Target, a peptidylprolyl isomerase from leotiomyceta: MGVQKTTLQEGTGPIPKPGQQVTIQYTGYLKDTTKPDNKGEKFDSSVGRGPFVVQIGTGQVIKGWDEGVTTMKQGEKATLDITSGFPGHIPPNASLIFDVELQKVQ

Starting design, a minibinder of 70 residues: MSRKEILKVVEGFLKQGNYMLAGLSMFEKFQETGDKEFALAVFEIILKQDPSPEERKVVEALYNYVKNFQ

Predicted starting complex, target first:
């Protein structure tokens, strides 16, 4: 499973450890290298529904999130580019872009 | 992870309407457990939730991949 994190805004708080609860705002896009920032069609967003609260690092989300979010500081905004682990014959070849903000580590 | 534990994870995504993450999460659990019959049943549940065309396309592809897996 591959994830590349690009920090958009640094955080100042703690980095979550596996098993901790995190509060995240996110927007997910199908990866499309023909588009600005590789952001194709948006398939979901927590904006407008309220922050997503989940246990991180324990398989409660996809591995790219478990791996990426556990490298983020509380307050950080980052893009997670998740590029592996899914069959190559499924569109969009299982590549996803998530803009994430780690709002809270509990 | 047991079928019950996996269902709890997937159900969490379904309640939020996040059918893409529901499908991708189930597929990752299939890769870990090899539980073909369970994965197919869960993908069918997700597809019945009327996901977006983009979500449906991905989940159907995952379903077909698992269905044809030896």
């Amino acid at each position: 499973m591959g994830v590349q994190k690009t920090t958009l805004q640094e955080g100042t708080g703690p980095i979550p450890k596996p098993g901790q609860q995190v509060t995240i705002q996110y927007t997910g896009y199908l990866k499309d290298t023909t588009k600005p920032d590789n952001k194709g069609e948006k398939f979901d967003s927590s904006v407008g529904r309220g922050p997503f609260v989940v246990q991180i690092g324990t398989g409660q989300v996809i591995k790219g999130w478990d791996e990426g979010v556990t490298t983020m500081k509380q307050g950080e905004k980052a893009t997670l580019d998740i590029t592996s682990g899914f069959p190559g014959h499924i569109p969009p070849n299982a590549s996803l872009i998530f803009d994430v903000e780690l709002q809270k580590v509990q | 992870m047991s079928r019950k534990e996996i269902l709890k994870v997937v159900e969490g995504f379904l309640k939020q309407g996040n059918y893409m993450l529901a499908g991708l999460s189930m597929f990752e659990k299939f890769q870990e457990t090899g539980d073909k019959e369970f994965a197919l049943a869960v993908f069918e549940i997700i597809l019945k939730q009327d996901p977006s065309p983009e979500e449906r396309k991905v989940v159907e592809a995952l379903y077909n991949y698992v269905k044809n897996f030896q």

The site on the target was rich in aromatic residues, with Tyr26, Phe43, Phe52 and Phe98 on strands and Trp65 in a helix. Target loops added Val61, Ile62 and several prolines, while Glu41, Asp44, Arg49 and Lys63 supplied charge. The binder met this surface with helices 1, 2 and 4 and the loop after helix 1. All structures and outcomes here were computed, so every statement about binding reflects a prediction and not a measurement.

The first round tried Y65L in the starting design, which served as the initial baseline. Binder Tyr65, on helix 4, had rested against target Pro87. The edit was predicted to be deleterious. The leucine variant could not be placed reliably on the target, so there were no new contacts to read. Aromatic rings often stack well on proline, and losing that flat face may have been the cost. Tyrosine stayed.

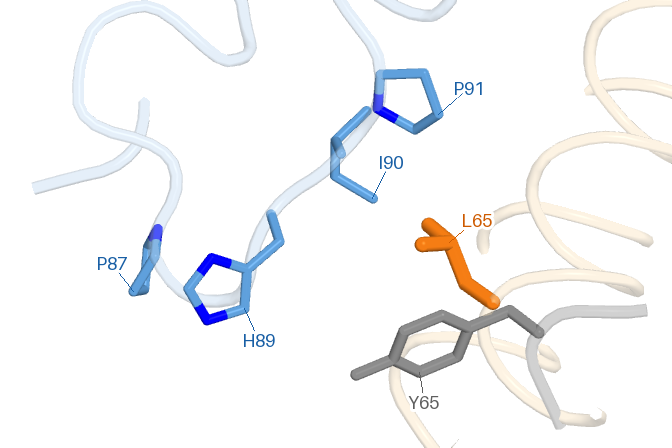
Y65L near target Pro87, His89, Ile90 and Pro91, with the old side chain in gray, the new one in orange and target residues in blue. Here and below, any dashes link polar atoms that lie close in one sampled model; a bond that most other predictions lack is treated as absent in the text.

Next came S25W on helix 2, where the binder's small serine only grazed target Val61 and Ile62. Predicted affinity increased greatly, and this design became the baseline. Trp25 lay against both residues and hydrogen-bonded to the backbone of target Gly59, a role that binder Lys29 gave up. Elsewhere, binder Gln16 gained a hydrogen bond to the backbone of target Val53, and the backbone of binder Gly17 gained one to target Arg49, although some packing was lost. The indole probably suited this spot because it could both cover nonpolar surface and donate a hydrogen bond.

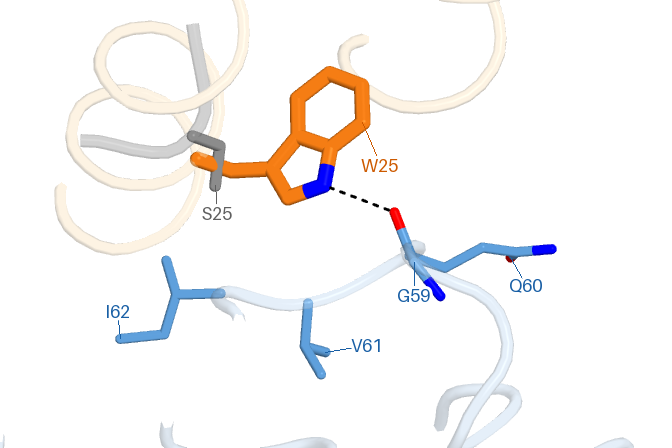
S25W beside target Gly59, Gln60, Val61 and Ile62.

With Trp25 in place, round three tested L21D. Binder Leu21, on helix 2, sat among target Tyr26, Phe52, Trp65 and Phe98. Predicted affinity decreased sharply, and leucine was kept. No dependable bound arrangement emerged for the variant. A likely explanation is that aspartate must shed water to enter an aromatic pocket, which offers its charge little in return.

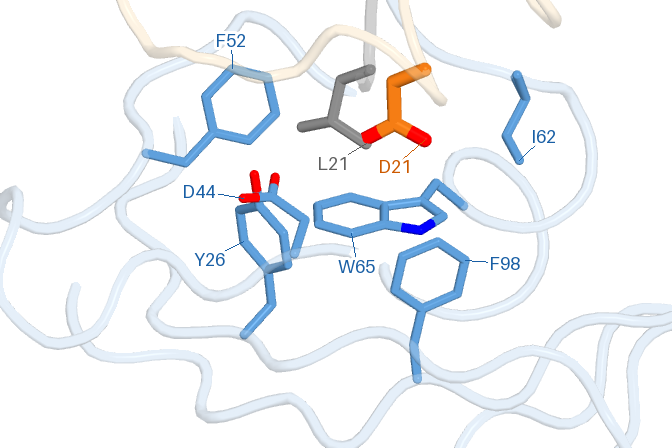
L21D among target Tyr26, Asp44, Phe52, Ile62, Trp65 and Phe98.

N18V altered the binder's loop, where Asn18 hydrogen-bonded to target Tyr26 and Arg49 and touched Phe52. This edit was predicted to be beneficial and joined S25W in the baseline. Valine gave up the hydrogen bonds but stayed against Phe52, while binder Phe13 and Leu21 regained contact with target Val61 and Ile62, respectively. An interface hydrogen bond largely replaces one to water, so those of asparagine may have been worth less than better nonpolar packing.

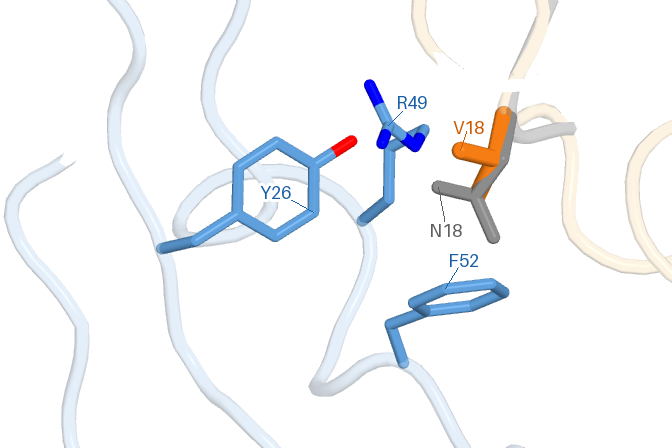
N18V with target Tyr26, Arg49 and Phe52.

Round five made M20A on helix 2, where binder Met20 lay against target Phe43 and Asp44. The result was a large increase in predicted affinity, and the baseline became N18V/M20A/S25W. Alanine still touched Phe43 but no longer reached Asp44. Binder Leu24 now met target Phe43, binder Val58 met target Pro91, and binder Phe27 moved from target Pro87 to Pro92. Methionine may have been propping the surfaces apart, so that trimming it let its neighbors settle.

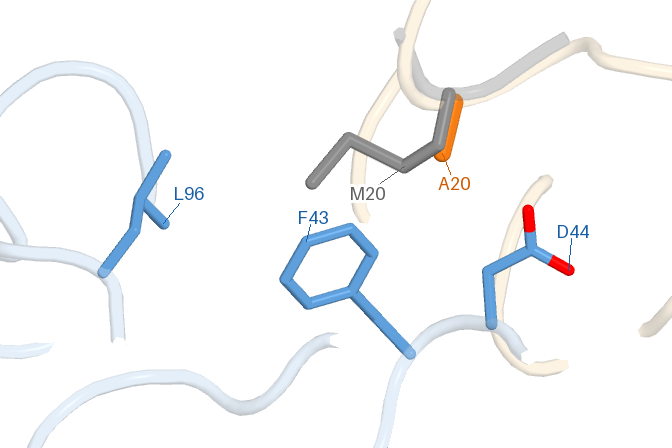
M20A with target Phe43, Asp44 and Leu96.

On helix 4, V58M replaced the binder valine that now touched target Phe43 and Pro91. It was predicted to be neutral and was not carried forward. Methionine kept the same partners, and small gains elsewhere came with the loss of contact between binder Leu21 and target Ile62. The position apparently had room for a longer side chain without rewarding it.

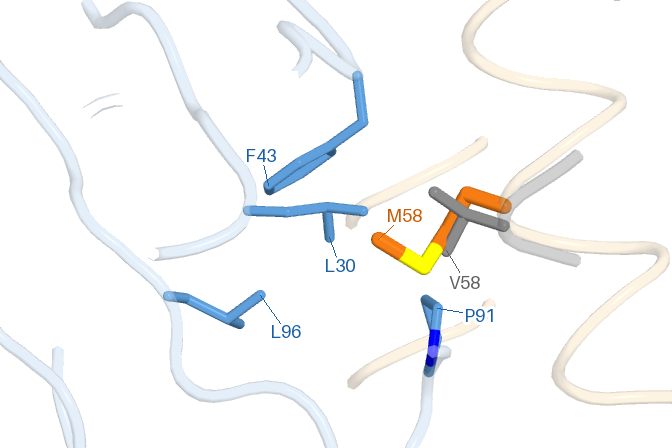
V58M near target Leu30, Phe43, Pro91 and Leu96.

E32Q removed a charge from helix 2. Binder Glu32 had formed a salt bridge with target Lys63 in the starting design, but had no lasting partner in the current baseline. Predicted affinity was essentially unchanged, so glutamate remained. Glutamine found no regular partner either, suggesting that this position now contributed little to the interface.

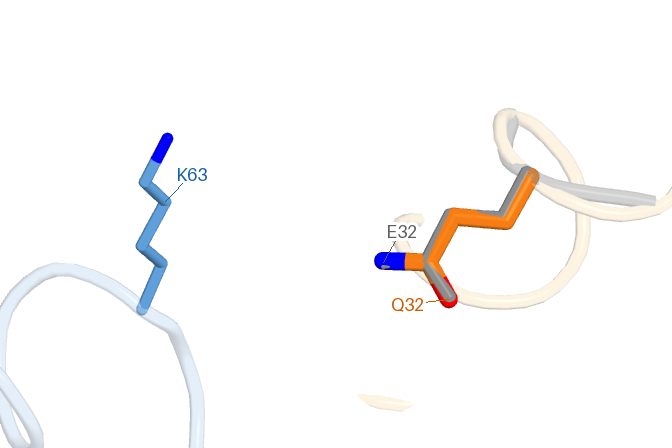
E32Q and target Lys63.

Round eight applied L21F to the binder leucine, by then in contact with target Tyr26, Ile62, Trp65 and Phe98. The prediction was neutral, and the baseline held. Phenylalanine kept Ile62, Trp65 and Phe98, and exchanged Tyr26 for target Phe52 and Val61. Meanwhile binder Phe13 lost target Val61, and binder Glu55 lost a salt bridge to target Arg49. The pocket seemed to accept a larger hydrophobic group, with gains and losses perhaps cancelling.

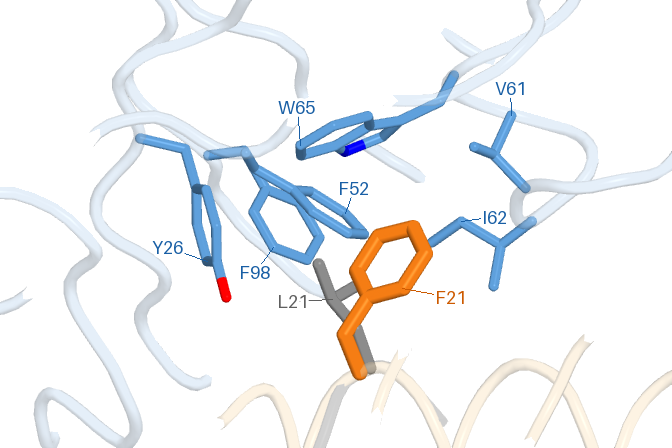
L21F among target Tyr26, Phe52, Val61, Ile62, Trp65 and Phe98.

E28L followed on helix 2. Binder Glu28 leaned on target Ile62 and hydrogen-bonded to the backbone of target Lys63. Predicted affinity decreased, and the edit was dropped. Leucine touched target Ile62, Gly85 and Phe86 but could not make the hydrogen bond. Binder Phe27 also shifted from target Pro92 to Phe86 and Pro87, and the salt bridge from binder Glu55 disappeared. Glutamate may have held the helix in register. Set beside N18V, this showed that the value of a polar contact depends on where it sits.

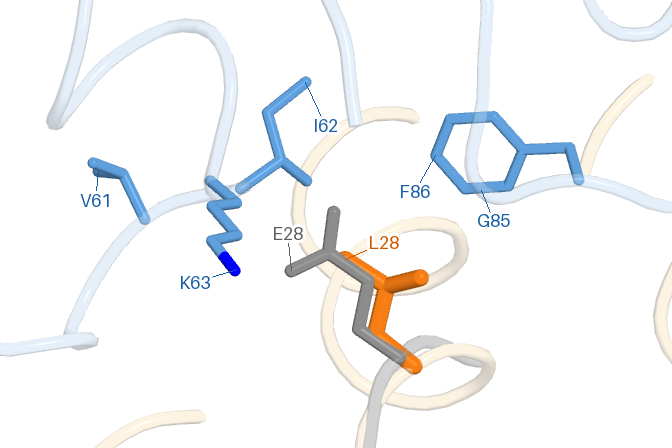
E28L with target Val61, Ile62, Lys63, Gly85 and Phe86.

Round ten tried A20W, at the binder alanine that touched target Phe43. The edit was predicted to be strongly deleterious, and alanine stayed. Tryptophan hydrogen-bonded to target Tyr26 and Asp44 and also pressed against Phe43, Trp65 and Phe98. However, the binder as a whole shifted, and its Val9 and Phe13 lost their hold on target Gln60, Phe52 and Val61. The bulky ring probably made its own contacts at the expense of the overall fit, consistent with the earlier preference for alanine over methionine.

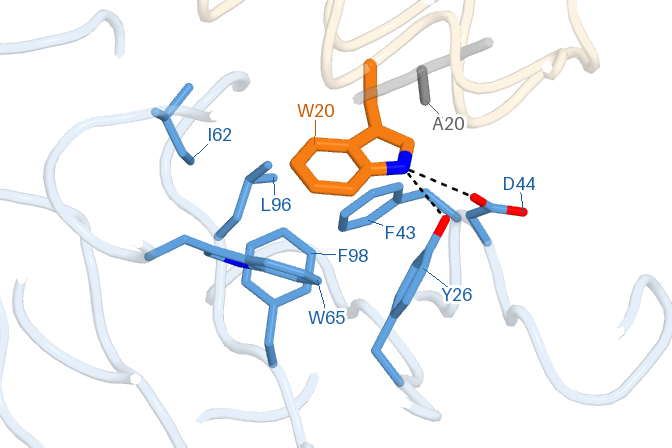
A20W among target Tyr26, Phe43, Asp44, Trp65 and Phe98.

F27M exchanged a ring on binder helix 2, which rested on target Pro92, for a flexible chain. Predicted affinity stayed about level, and phenylalanine was retained. Methionine met the same proline, so nonpolar contact seemed sufficient here, with or without a ring.

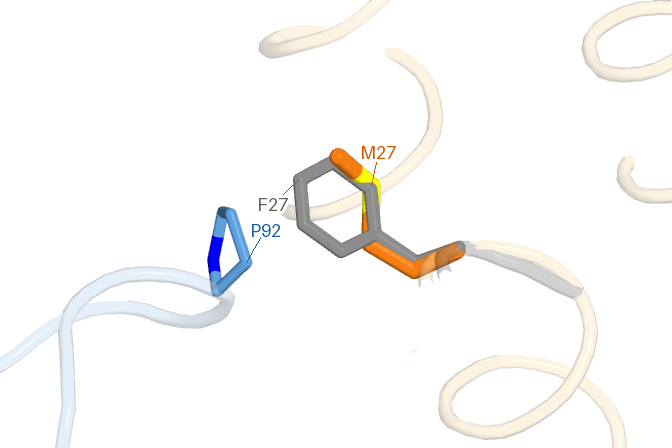
F27M beside target Pro92.

In round twelve, K57R changed the binder lysine on helix 4 that formed a salt bridge with target Glu41. This was predicted to be neutral, leaving the baseline as it was. Arginine preserved the bridge, although the one between binder Glu55 and target Arg49 was lost. Either positive side chain appeared able to pair with Glu41.

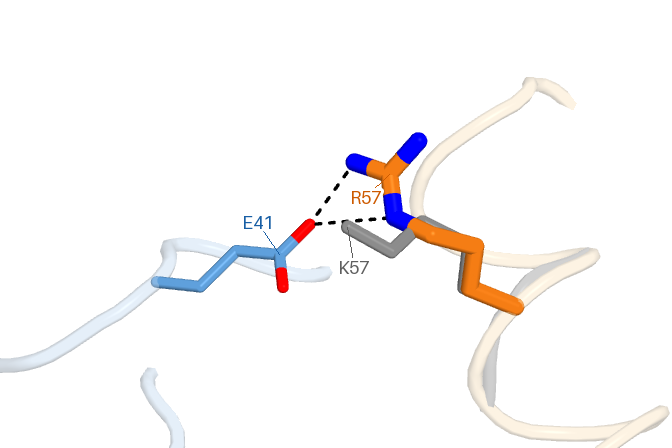
K57R beside target Glu41.

L21R returned to binder Leu21 and its contacts with target Tyr26, Ile62, Trp65 and Phe98. A large decrease in predicted affinity followed, and leucine remained. Arginine still lay among target Tyr26, Phe52, Trp65 and Phe98, but binder Val58 and Leu62 came away from target Pro91, and binder Glu55 lost its salt bridge. Taken with the aspartate and phenylalanine variants, this suggested that the pocket tolerated a change of shape far more readily than a buried charge of either sign.

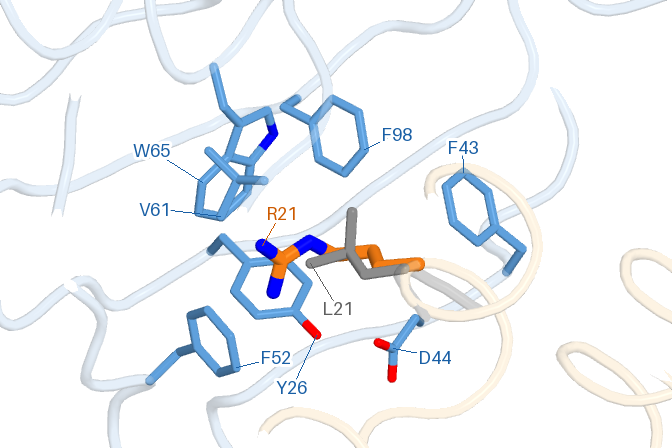
L21R among target Tyr26, Phe43, Asp44, Phe52, Val61, Trp65 and Phe98.

On helix 1, V9I lengthened the binder side chain that touched target Gln60. There was no appreciable change in predicted affinity, and valine was kept. Isoleucine touched the same glutamine, and its extra carbon apparently found nothing more to cover.

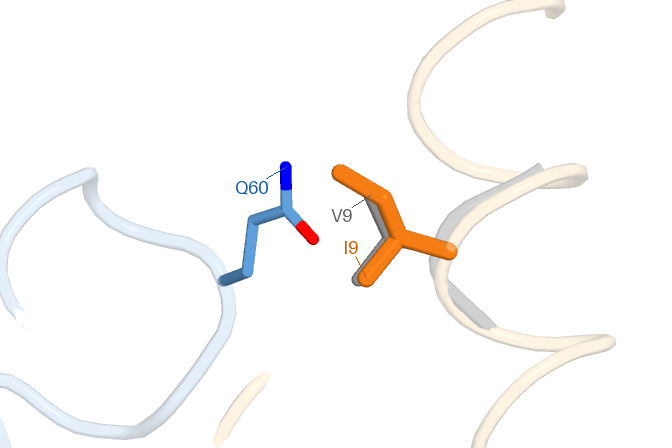
V9I beside target Gln60.

E54D shortened an acidic residue on binder helix 4 that lay against target Phe43. The edit was predicted to be neutral and was not adopted. Aspartate kept both the charge and the contact, so the exact reach of this side chain probably mattered little.

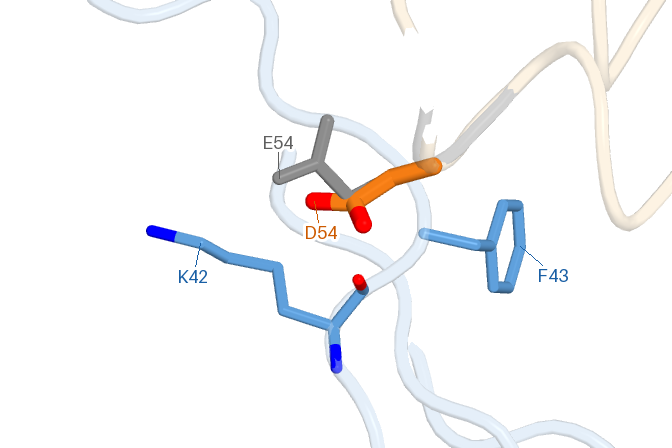
E54D near target Lys42 and Phe43.

Round sixteen tested F13V on helix 1, where binder Phe13 spanned target Phe52 and Val61. Predicted affinity was much the same, and the baseline stood. Valine held on to Phe52 but no longer reached Val61. That loss may have been cheap because binder Trp25 also covered Val61.

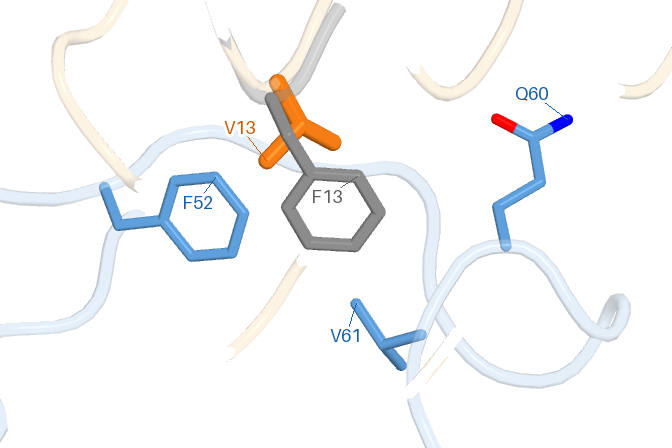
F13V with target Phe52, Gln60 and Val61.

The best design overall was N18V/M20A/S25W, with a confidently modelled interface and a predicted affinity far above that of the start: MSRKEILKVVEGFLKQGVYALAGLWMFEKFQETGDKEFALAVFEIILKQDPSPEERKVVEALYNYVKNFQ

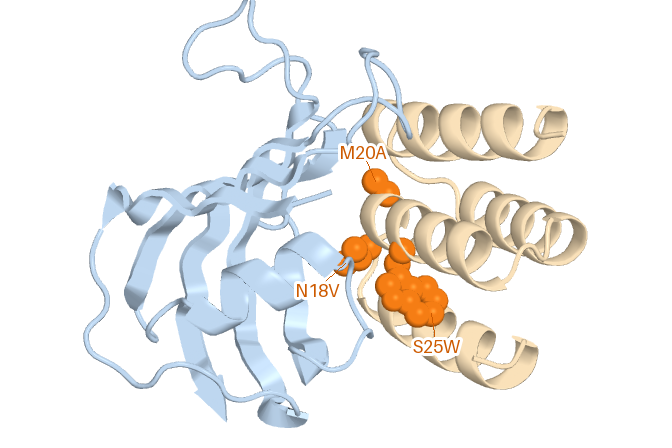
The whole final complex, with the target in pale blue, the binder in pale orange and the side chains changed by N18V/M20A/S25W as orange spheres.

For this target, the predictions favored a binder whose helix 2 fitted closely into the aromatic site. They called for a hydrophobic side chain at binder position 21, either leucine or phenylalanine, and a small one, alanine, at position 20 against target Phe43. They favored tryptophan at position 25, covering target Val61 and Ile62 while bonding to the Gly59 backbone, and valine over asparagine at position 18 against target Phe52. Binder Glu28, with its hydrogen bond to the target backbone, and binder Tyr65, which ended up against target Pro92, were both preferred to leucine. Binder positions 9, 13, 27, 32, 54, 57 and 58 each tolerated the one alternative tried. What the predictions most clearly warned against was charge at position 21 and bulk at position 20, even when the bulky residue made attractive contacts of its own.